Mutating a minibinder against a WYL domain-containing protein

The target is a WYL domain-containing protein from Myxococcota, possibly just one domain of it. Nothing here is measured in a laboratory: every structure and outcome is a computed prediction.

Target sequence: MDPKNRRRHRVFATKHTEYHLRADECVGVRDRTTGAWLRRHAALRLRAVQLPPIGADAEWIGRRLQFWGYATDVTTSPVTEVMRPELHALAHYVSGVRSGEIAA

Starting design: NKVSEKDLRAFLNVLKFVKRQLAFIEQLEEKYPPGKRSKEQKESIERYKKNRRKDMKKAEKMLKKLMKAAQ

The 71-residue binder lays two helices against the target. On the first, Phe17 nestles among target Arg47, Ala48, Trp68, Gly69 and Tyr70, while Phe24 rests on target Gln50 and Leu51. On the second, Tyr48 hydrogen-bonds to target Arg10 and the Leu51 backbone, and Asp55 pairs with target Arg47.

Each candidate is compared with the parent sequence, the best design so far. Residues belong to the binder unless marked as the target's.

1. Problem: With phenylalanine in place of Gln21 and glutamine in place of Tyr48, is the binder predicted to be worse than the parent sequence? Solution: Yes, it is worse, and has no reliable pose. Gln21 only grazes the target, so losing the ring and hydrogen bonds of Tyr48 is the likelier cause.

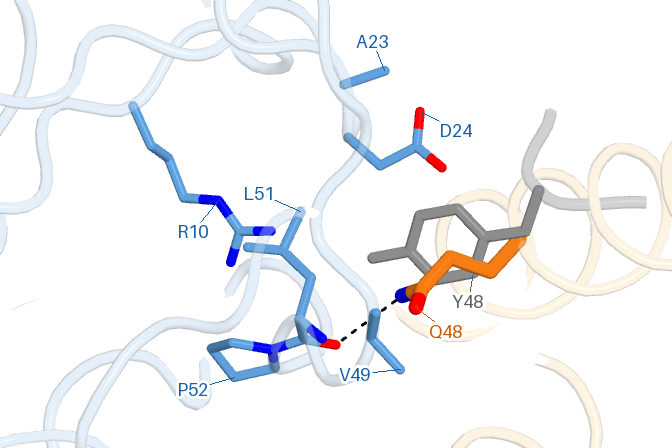
Glutamine in place of Tyr48 near target Arg10, Asp24 and Leu51, with the old side chain gray, the new one orange and target residues blue. Throughout, dashed lines are the polar contacts of just the one model drawn; the description keeps to bonds found in a majority of the models.

2. Problem: Would I regret ordering isoleucine in place of both Arg20 and Ser44? Solution: Probably; predicted binding gets worse. Arg20 lies against target Trp68, which a shorter, branched side chain may reach poorly, while Ser44 skims target Ala23 and Ile54. The candidate's pose is too uncertain to separate the two.

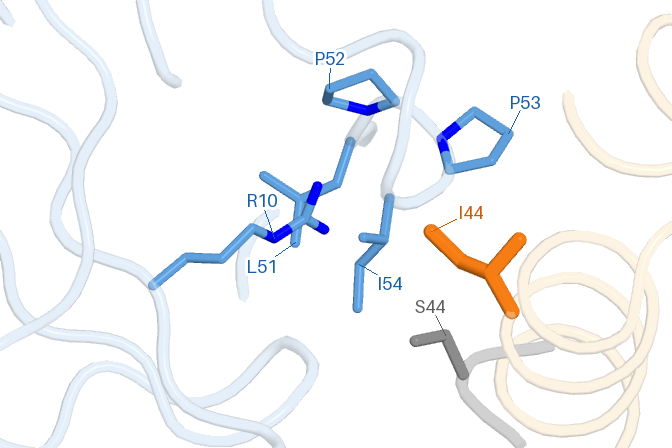
Isoleucine in place of Ser44, with target Pro53 and Ile54.

3. Problem: Is leucine in place of Lys31, with histidine in place of Tyr48, an upgrade or a downgrade? Solution: A large predicted downgrade, without a dependable pose. Leucine cannot keep Lys31's salt bridge to target Glu59, and histidine is probably too short for tyrosine's hydrogen bonds.

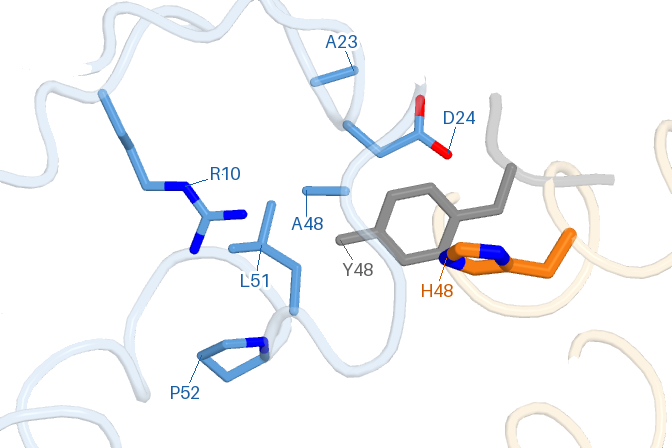
Histidine in place of Tyr48, with target Arg10, Asp24 and Leu51.

4. Problem: How does a candidate with aspartate in place of Asn13 and histidine in place of Phe17 bind, compared with the parent sequence? Solution: More weakly, by prediction, and its placement is uncertain. Asn13 is marginal, whereas Phe17 is well surrounded, and a smaller, polar ring may fill its site poorly.

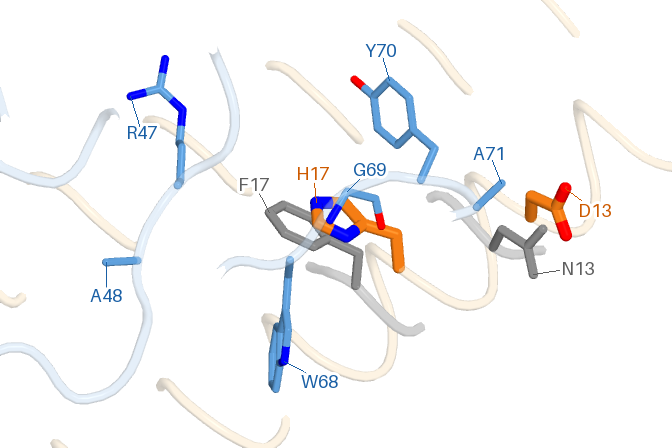
Histidine in place of Phe17 and aspartate in place of Asn13, with target Trp68, Tyr70 and Ala71.

5. Problem: Is the binder predicted to be worse with tryptophan in place of Phe17 and arginine in place of Lys39? Solution: Yes, much worse, with no convincing pose. Lys39 has no lasting target contact, so suspicion falls on tryptophan, perhaps too bulky for the site.

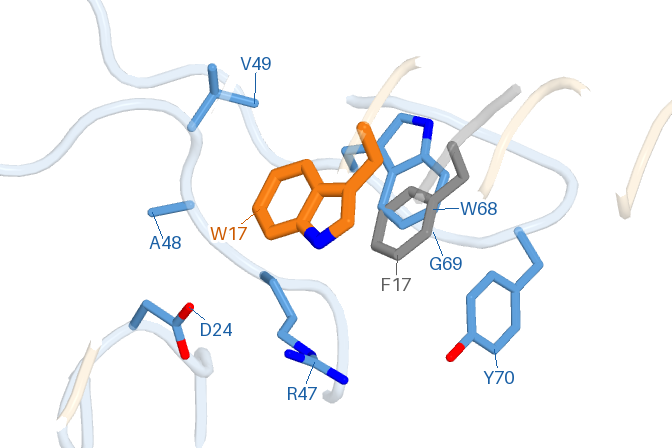
Tryptophan in place of Phe17, with target Arg47, Trp68 and Tyr70.

6. Problem: Would I regret ordering tyrosine in place of Phe24 and serine in place of Asp55? Solution: No, predicted binding improves greatly, and both mutations enter the parent sequence. Tyr24 stays against target Gln50 and hydrogen-bonds to the target's Leu51 backbone, while Ser55 gives up aspartate's contacts with target Arg47 and Tyr70. The binder shifts, forming salt bridges from Arg20 to target Asp73 and from Arg47 to target Asp24. The added hydroxyl plausibly helps, though either mutation could drive the shift.

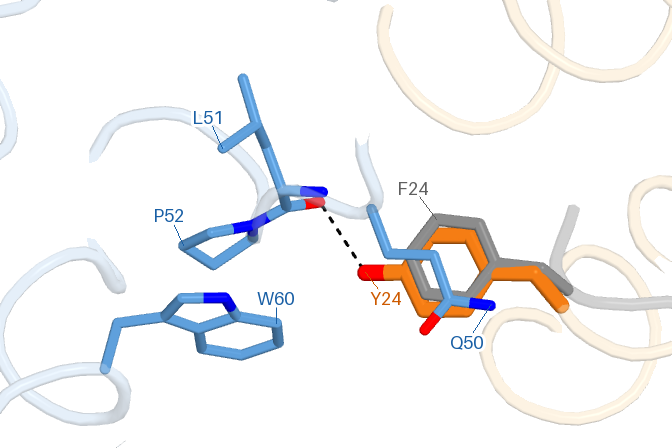
Tyrosine in place of Phe24, with target Gln50 and Leu51.

7. Problem: Is leucine in place of Asn13, with glycine in place of Glu40, an upgrade or a downgrade? Solution: A steep predicted downgrade. Leu13 gains contact with target Tyr70 and Ala71, but Gly40 nearly lets go of target Ile54, and the binder's Arg47 loses its salt bridge. Glycine may also loosen the second helix.

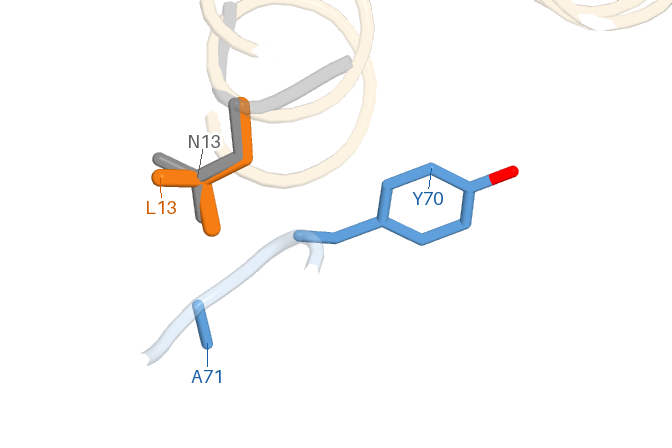
Leucine in place of Asn13, with target Tyr70 and Ala71.

8. Problem: How does binding compare with phenylalanine in place of Tyr24 and glutamine in place of Arg47? Solution: It is predicted to be far weaker. The hydrogen bond to target Leu51 and the salt bridge to target Asp24 both disappear. Gln47 finds target Arg8, but the binder moves and Phe17 slips off target Ala48, Gly69 and Tyr70.

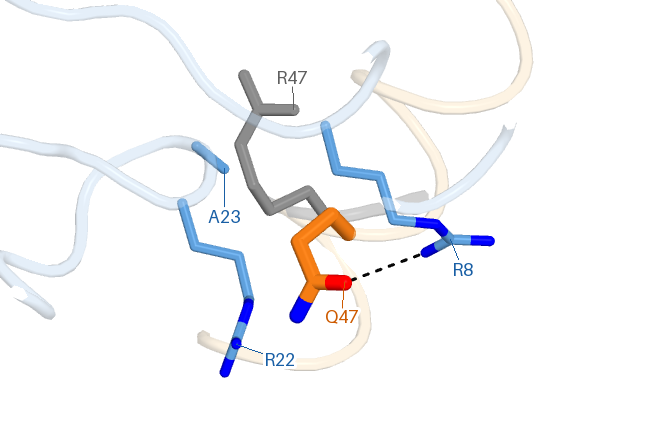
Glutamine in place of Arg47, with target Arg8, Arg22 and Ala23, the old binder overlaid on the new pose.

9. Problem: Is the binder predicted to be worse with glutamate in place of Gln21 and valine in place of Gln41? Solution: No, it binds about the same, and the parent sequence stays. Position 21 still only brushes target Trp68, and valine rests on target Pro53 as glutamine does, suggesting some tolerance at both sites.

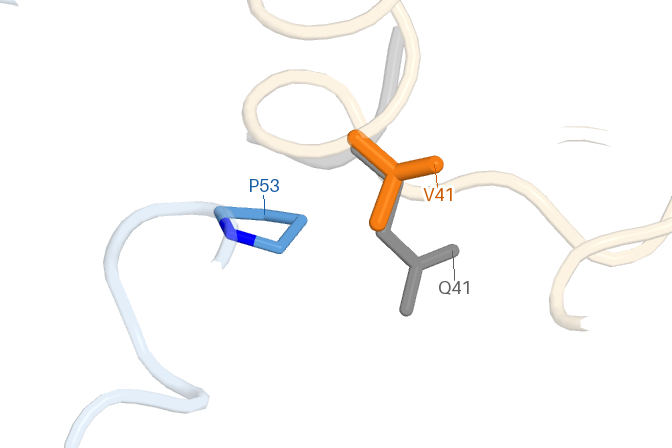
Valine in place of Gln41, with target Pro53.

10. Problem: Would I regret ordering glutamine in place of both Phe17 and Arg47? Solution: Probably; predicted binding gets much worse, and no pose is trustworthy. The candidate gives up a well-packed ring on one helix and the charge facing target Asp24 on the other; either could be costly.

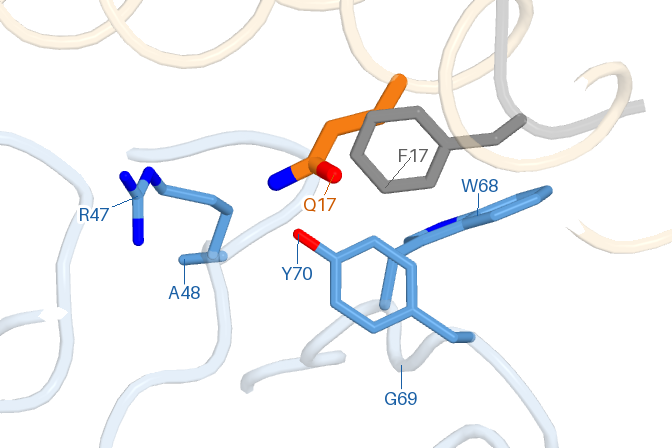
Glutamine in place of Phe17, with target Arg47, Trp68 and Tyr70.

11. Problem: Is phenylalanine in place of Tyr48, with arginine in place of Lys58, an upgrade or a downgrade? Solution: A major predicted downgrade, leaving the pose unresolved. In the parent sequence, Tyr48 hydrogen-bonds to the target backbone at Val49 and Leu51, presumably through the hydroxyl that phenylalanine lacks. Arginine could also disturb Lys58's contact with target Tyr70.

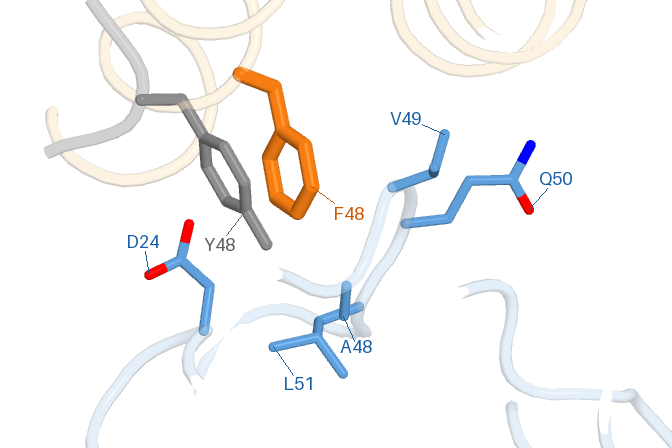
Phenylalanine in place of Tyr48, with target Asp24, Val49 and Leu51.

12. Problem: How does binding compare with proline in place of Tyr24 and phenylalanine in place of Glu40? Solution: It is predicted to be much weaker, with no clear placement. Proline cannot supply tyrosine's hydrogen bond and probably distorts the first helix. The effect of Phe40, beside target Ile54, cannot be separated out.

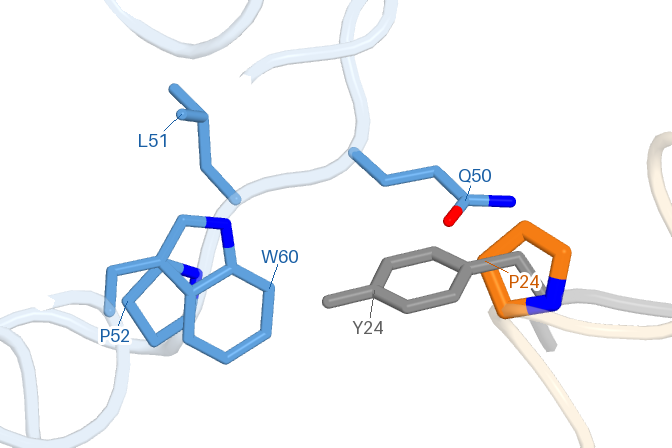
Proline in place of Tyr24, overlaid on the earlier pose, with target Gln50 and Leu51.

13. Problem: Is the binder predicted to be worse with arginine in place of Lys16 and histidine in place of Ser55? Solution: No, it binds better, and both mutations are kept. Neither old residue holds the target steadily. Arg16 now hydrogen-bonds to the target's Tyr70 backbone, while His55 lies against target Arg47 and Tyr70 and hydrogen-bonds to the latter. Their longer reach may explain the gain. Tyr24 also meets target Trp68.

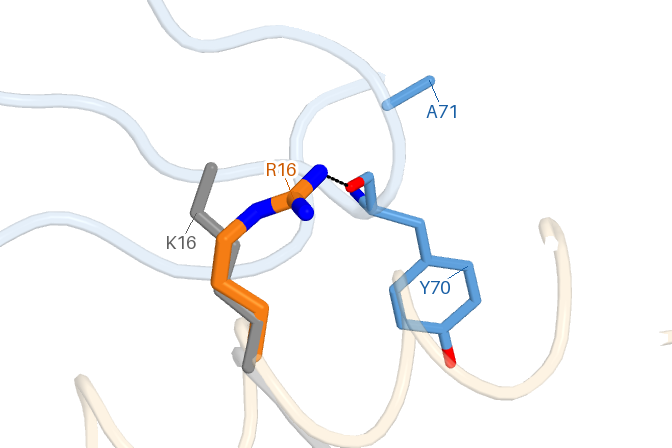
Arginine in place of Lys16, with target Tyr70 and Ala71.

14. Problem: Would I regret ordering methionine in place of Phe17 and phenylalanine in place of Tyr48? Solution: Probably; predicted binding falls sharply. Met17 keeps most of the ring's neighbours but misses target Ala48. Phe48 loses the backbone hydrogen bonds and hardly reaches target Asp24 and Val49, again suggesting that the hydroxyl holds this ring in position.

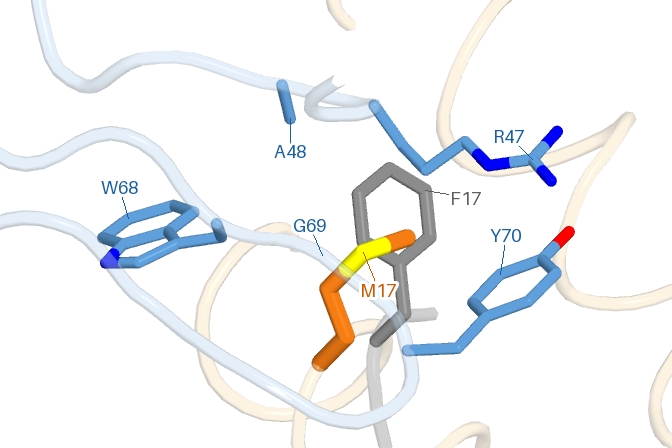
Methionine in place of Phe17, with target Ala48, Trp68 and Tyr70.

15. Problem: Is phenylalanine in place of Tyr24, with arginine in place of Lys61, an upgrade or a downgrade? Solution: A large predicted downgrade. Phe24 keeps target Gln50 but loses target Trp68 and the hydrogen bond to target Leu51, and the binder's Arg47 salt bridge breaks. Position 61 makes no stable contact either way, which points to the missing hydroxyl.

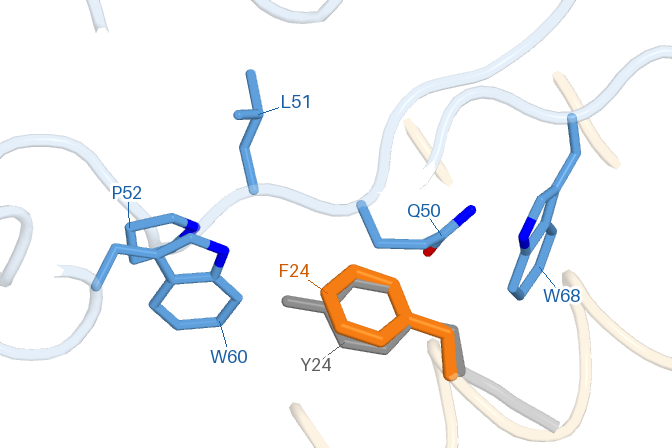
Phenylalanine in place of Tyr24, with target Gln50, Leu51 and Trp68.

16. Problem: How does binding compare with phenylalanine in place of Arg47 and tryptophan in place of Lys54? Solution: It is predicted to be far weaker, and the pose is uncertain. Phenylalanine cannot form a salt bridge with target Asp24. Lys54 only grazes target Arg98, although tryptophan's bulk there may also hurt.

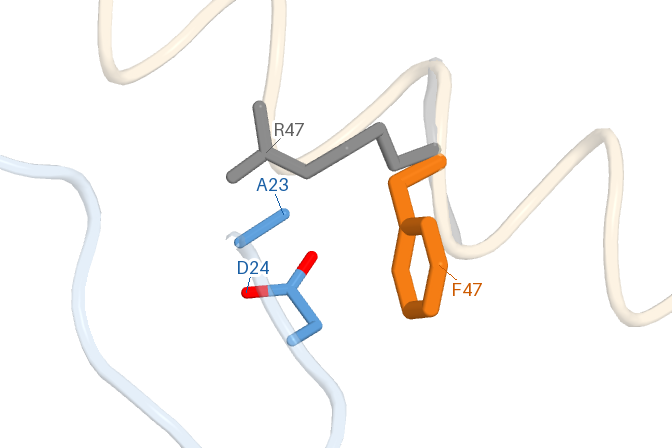
Phenylalanine in place of Arg47, overlaid on the earlier pose, with target Ala23 and Asp24.

17. Problem: Is the binder predicted to be worse with tyrosine in place of Phe17 and glutamate in place of Tyr24? Solution: Yes, far worse. Tyr17 loses target Arg47 and Ala48, and Glu24 hydrogen-bonds to the target backbone at Gln50 instead of Leu51. The binder shifts, and Tyr48 loses its bond to target Val49. An extra hydroxyl may not fit at 17, and glutamate seems a poor substitute for the ring at 24.

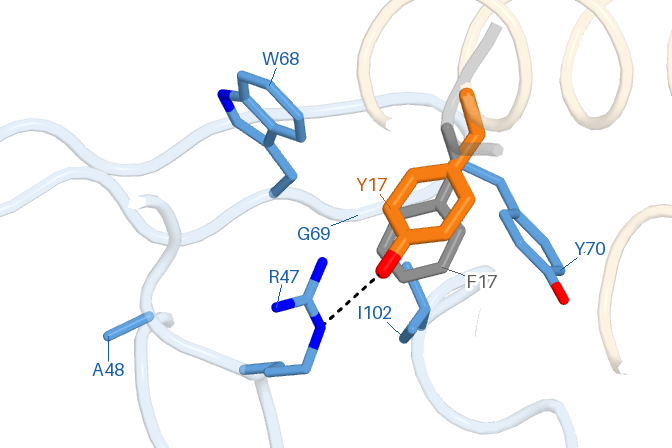
Tyrosine in place of Phe17, with target Arg47, Trp68 and Tyr70.

18. Problem: Would I regret ordering lysine in place of Arg20 and histidine in place of Lys58? Solution: No, predicted binding improves, and both mutations are kept. Lys20 preserves the contact with target Trp68 and the salt bridge to target Asp73. His58 still rests on target Tyr70 but no longer sets a positive charge near target Arg47, so reduced repulsion is a plausible reason.

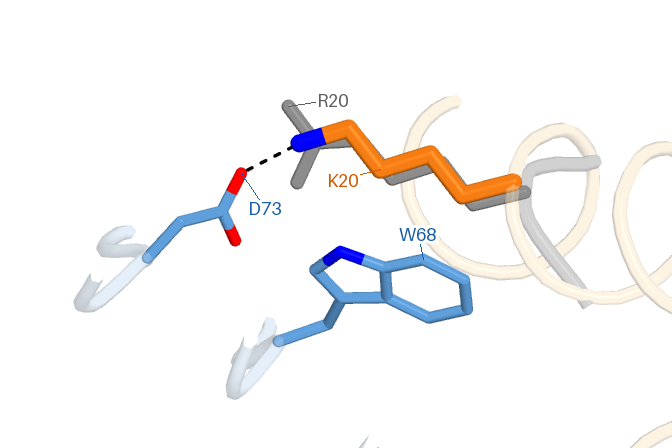
Lysine in place of Arg20, with target Trp68 and Asp73.

This last candidate is the best overall, with a confidently modelled interface and far better predicted binding than the start. It carries Arg16, Lys20, Tyr24, His55 and His58.

Final design: NKVSEKDLRAFLNVLRFVKKQLAYIEQLEEKYPPGKRSKEQKESIERYKKNRRKHMKHAEKMLKKLMKAAQ

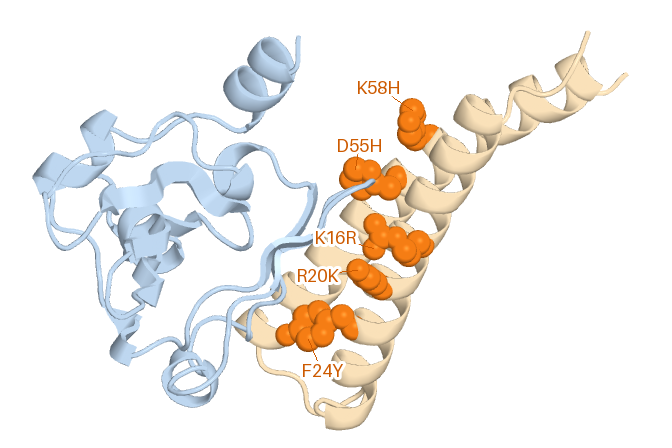
The final complex, with the target pale blue, the binder pale orange and side chains that differ from the start as orange spheres.

Mutations always come in pairs here, so preferences at single positions are inferences. The predictions favor phenylalanine at 17, fitted among target Arg47, Ala48 and Trp68 to Tyr70, and tyrosines at 24 and 48, whose hydroxyls can reach the target backbone around Val49 and Leu51. They favor positive side chains at 20 and 47, facing target Asp73 and Asp24 respectively, and histidines at 55 and 58 against target Tyr70. Positions 21 and 41 appear more forgiving.

The predictions argue against replacing Phe17, even with another aromatic residue, removing either tyrosine hydroxyl, or neutralizing the binder's Arg47. More tentatively, they disfavor helix-breaking residues at the interface and positive charge beside the target's Arg47.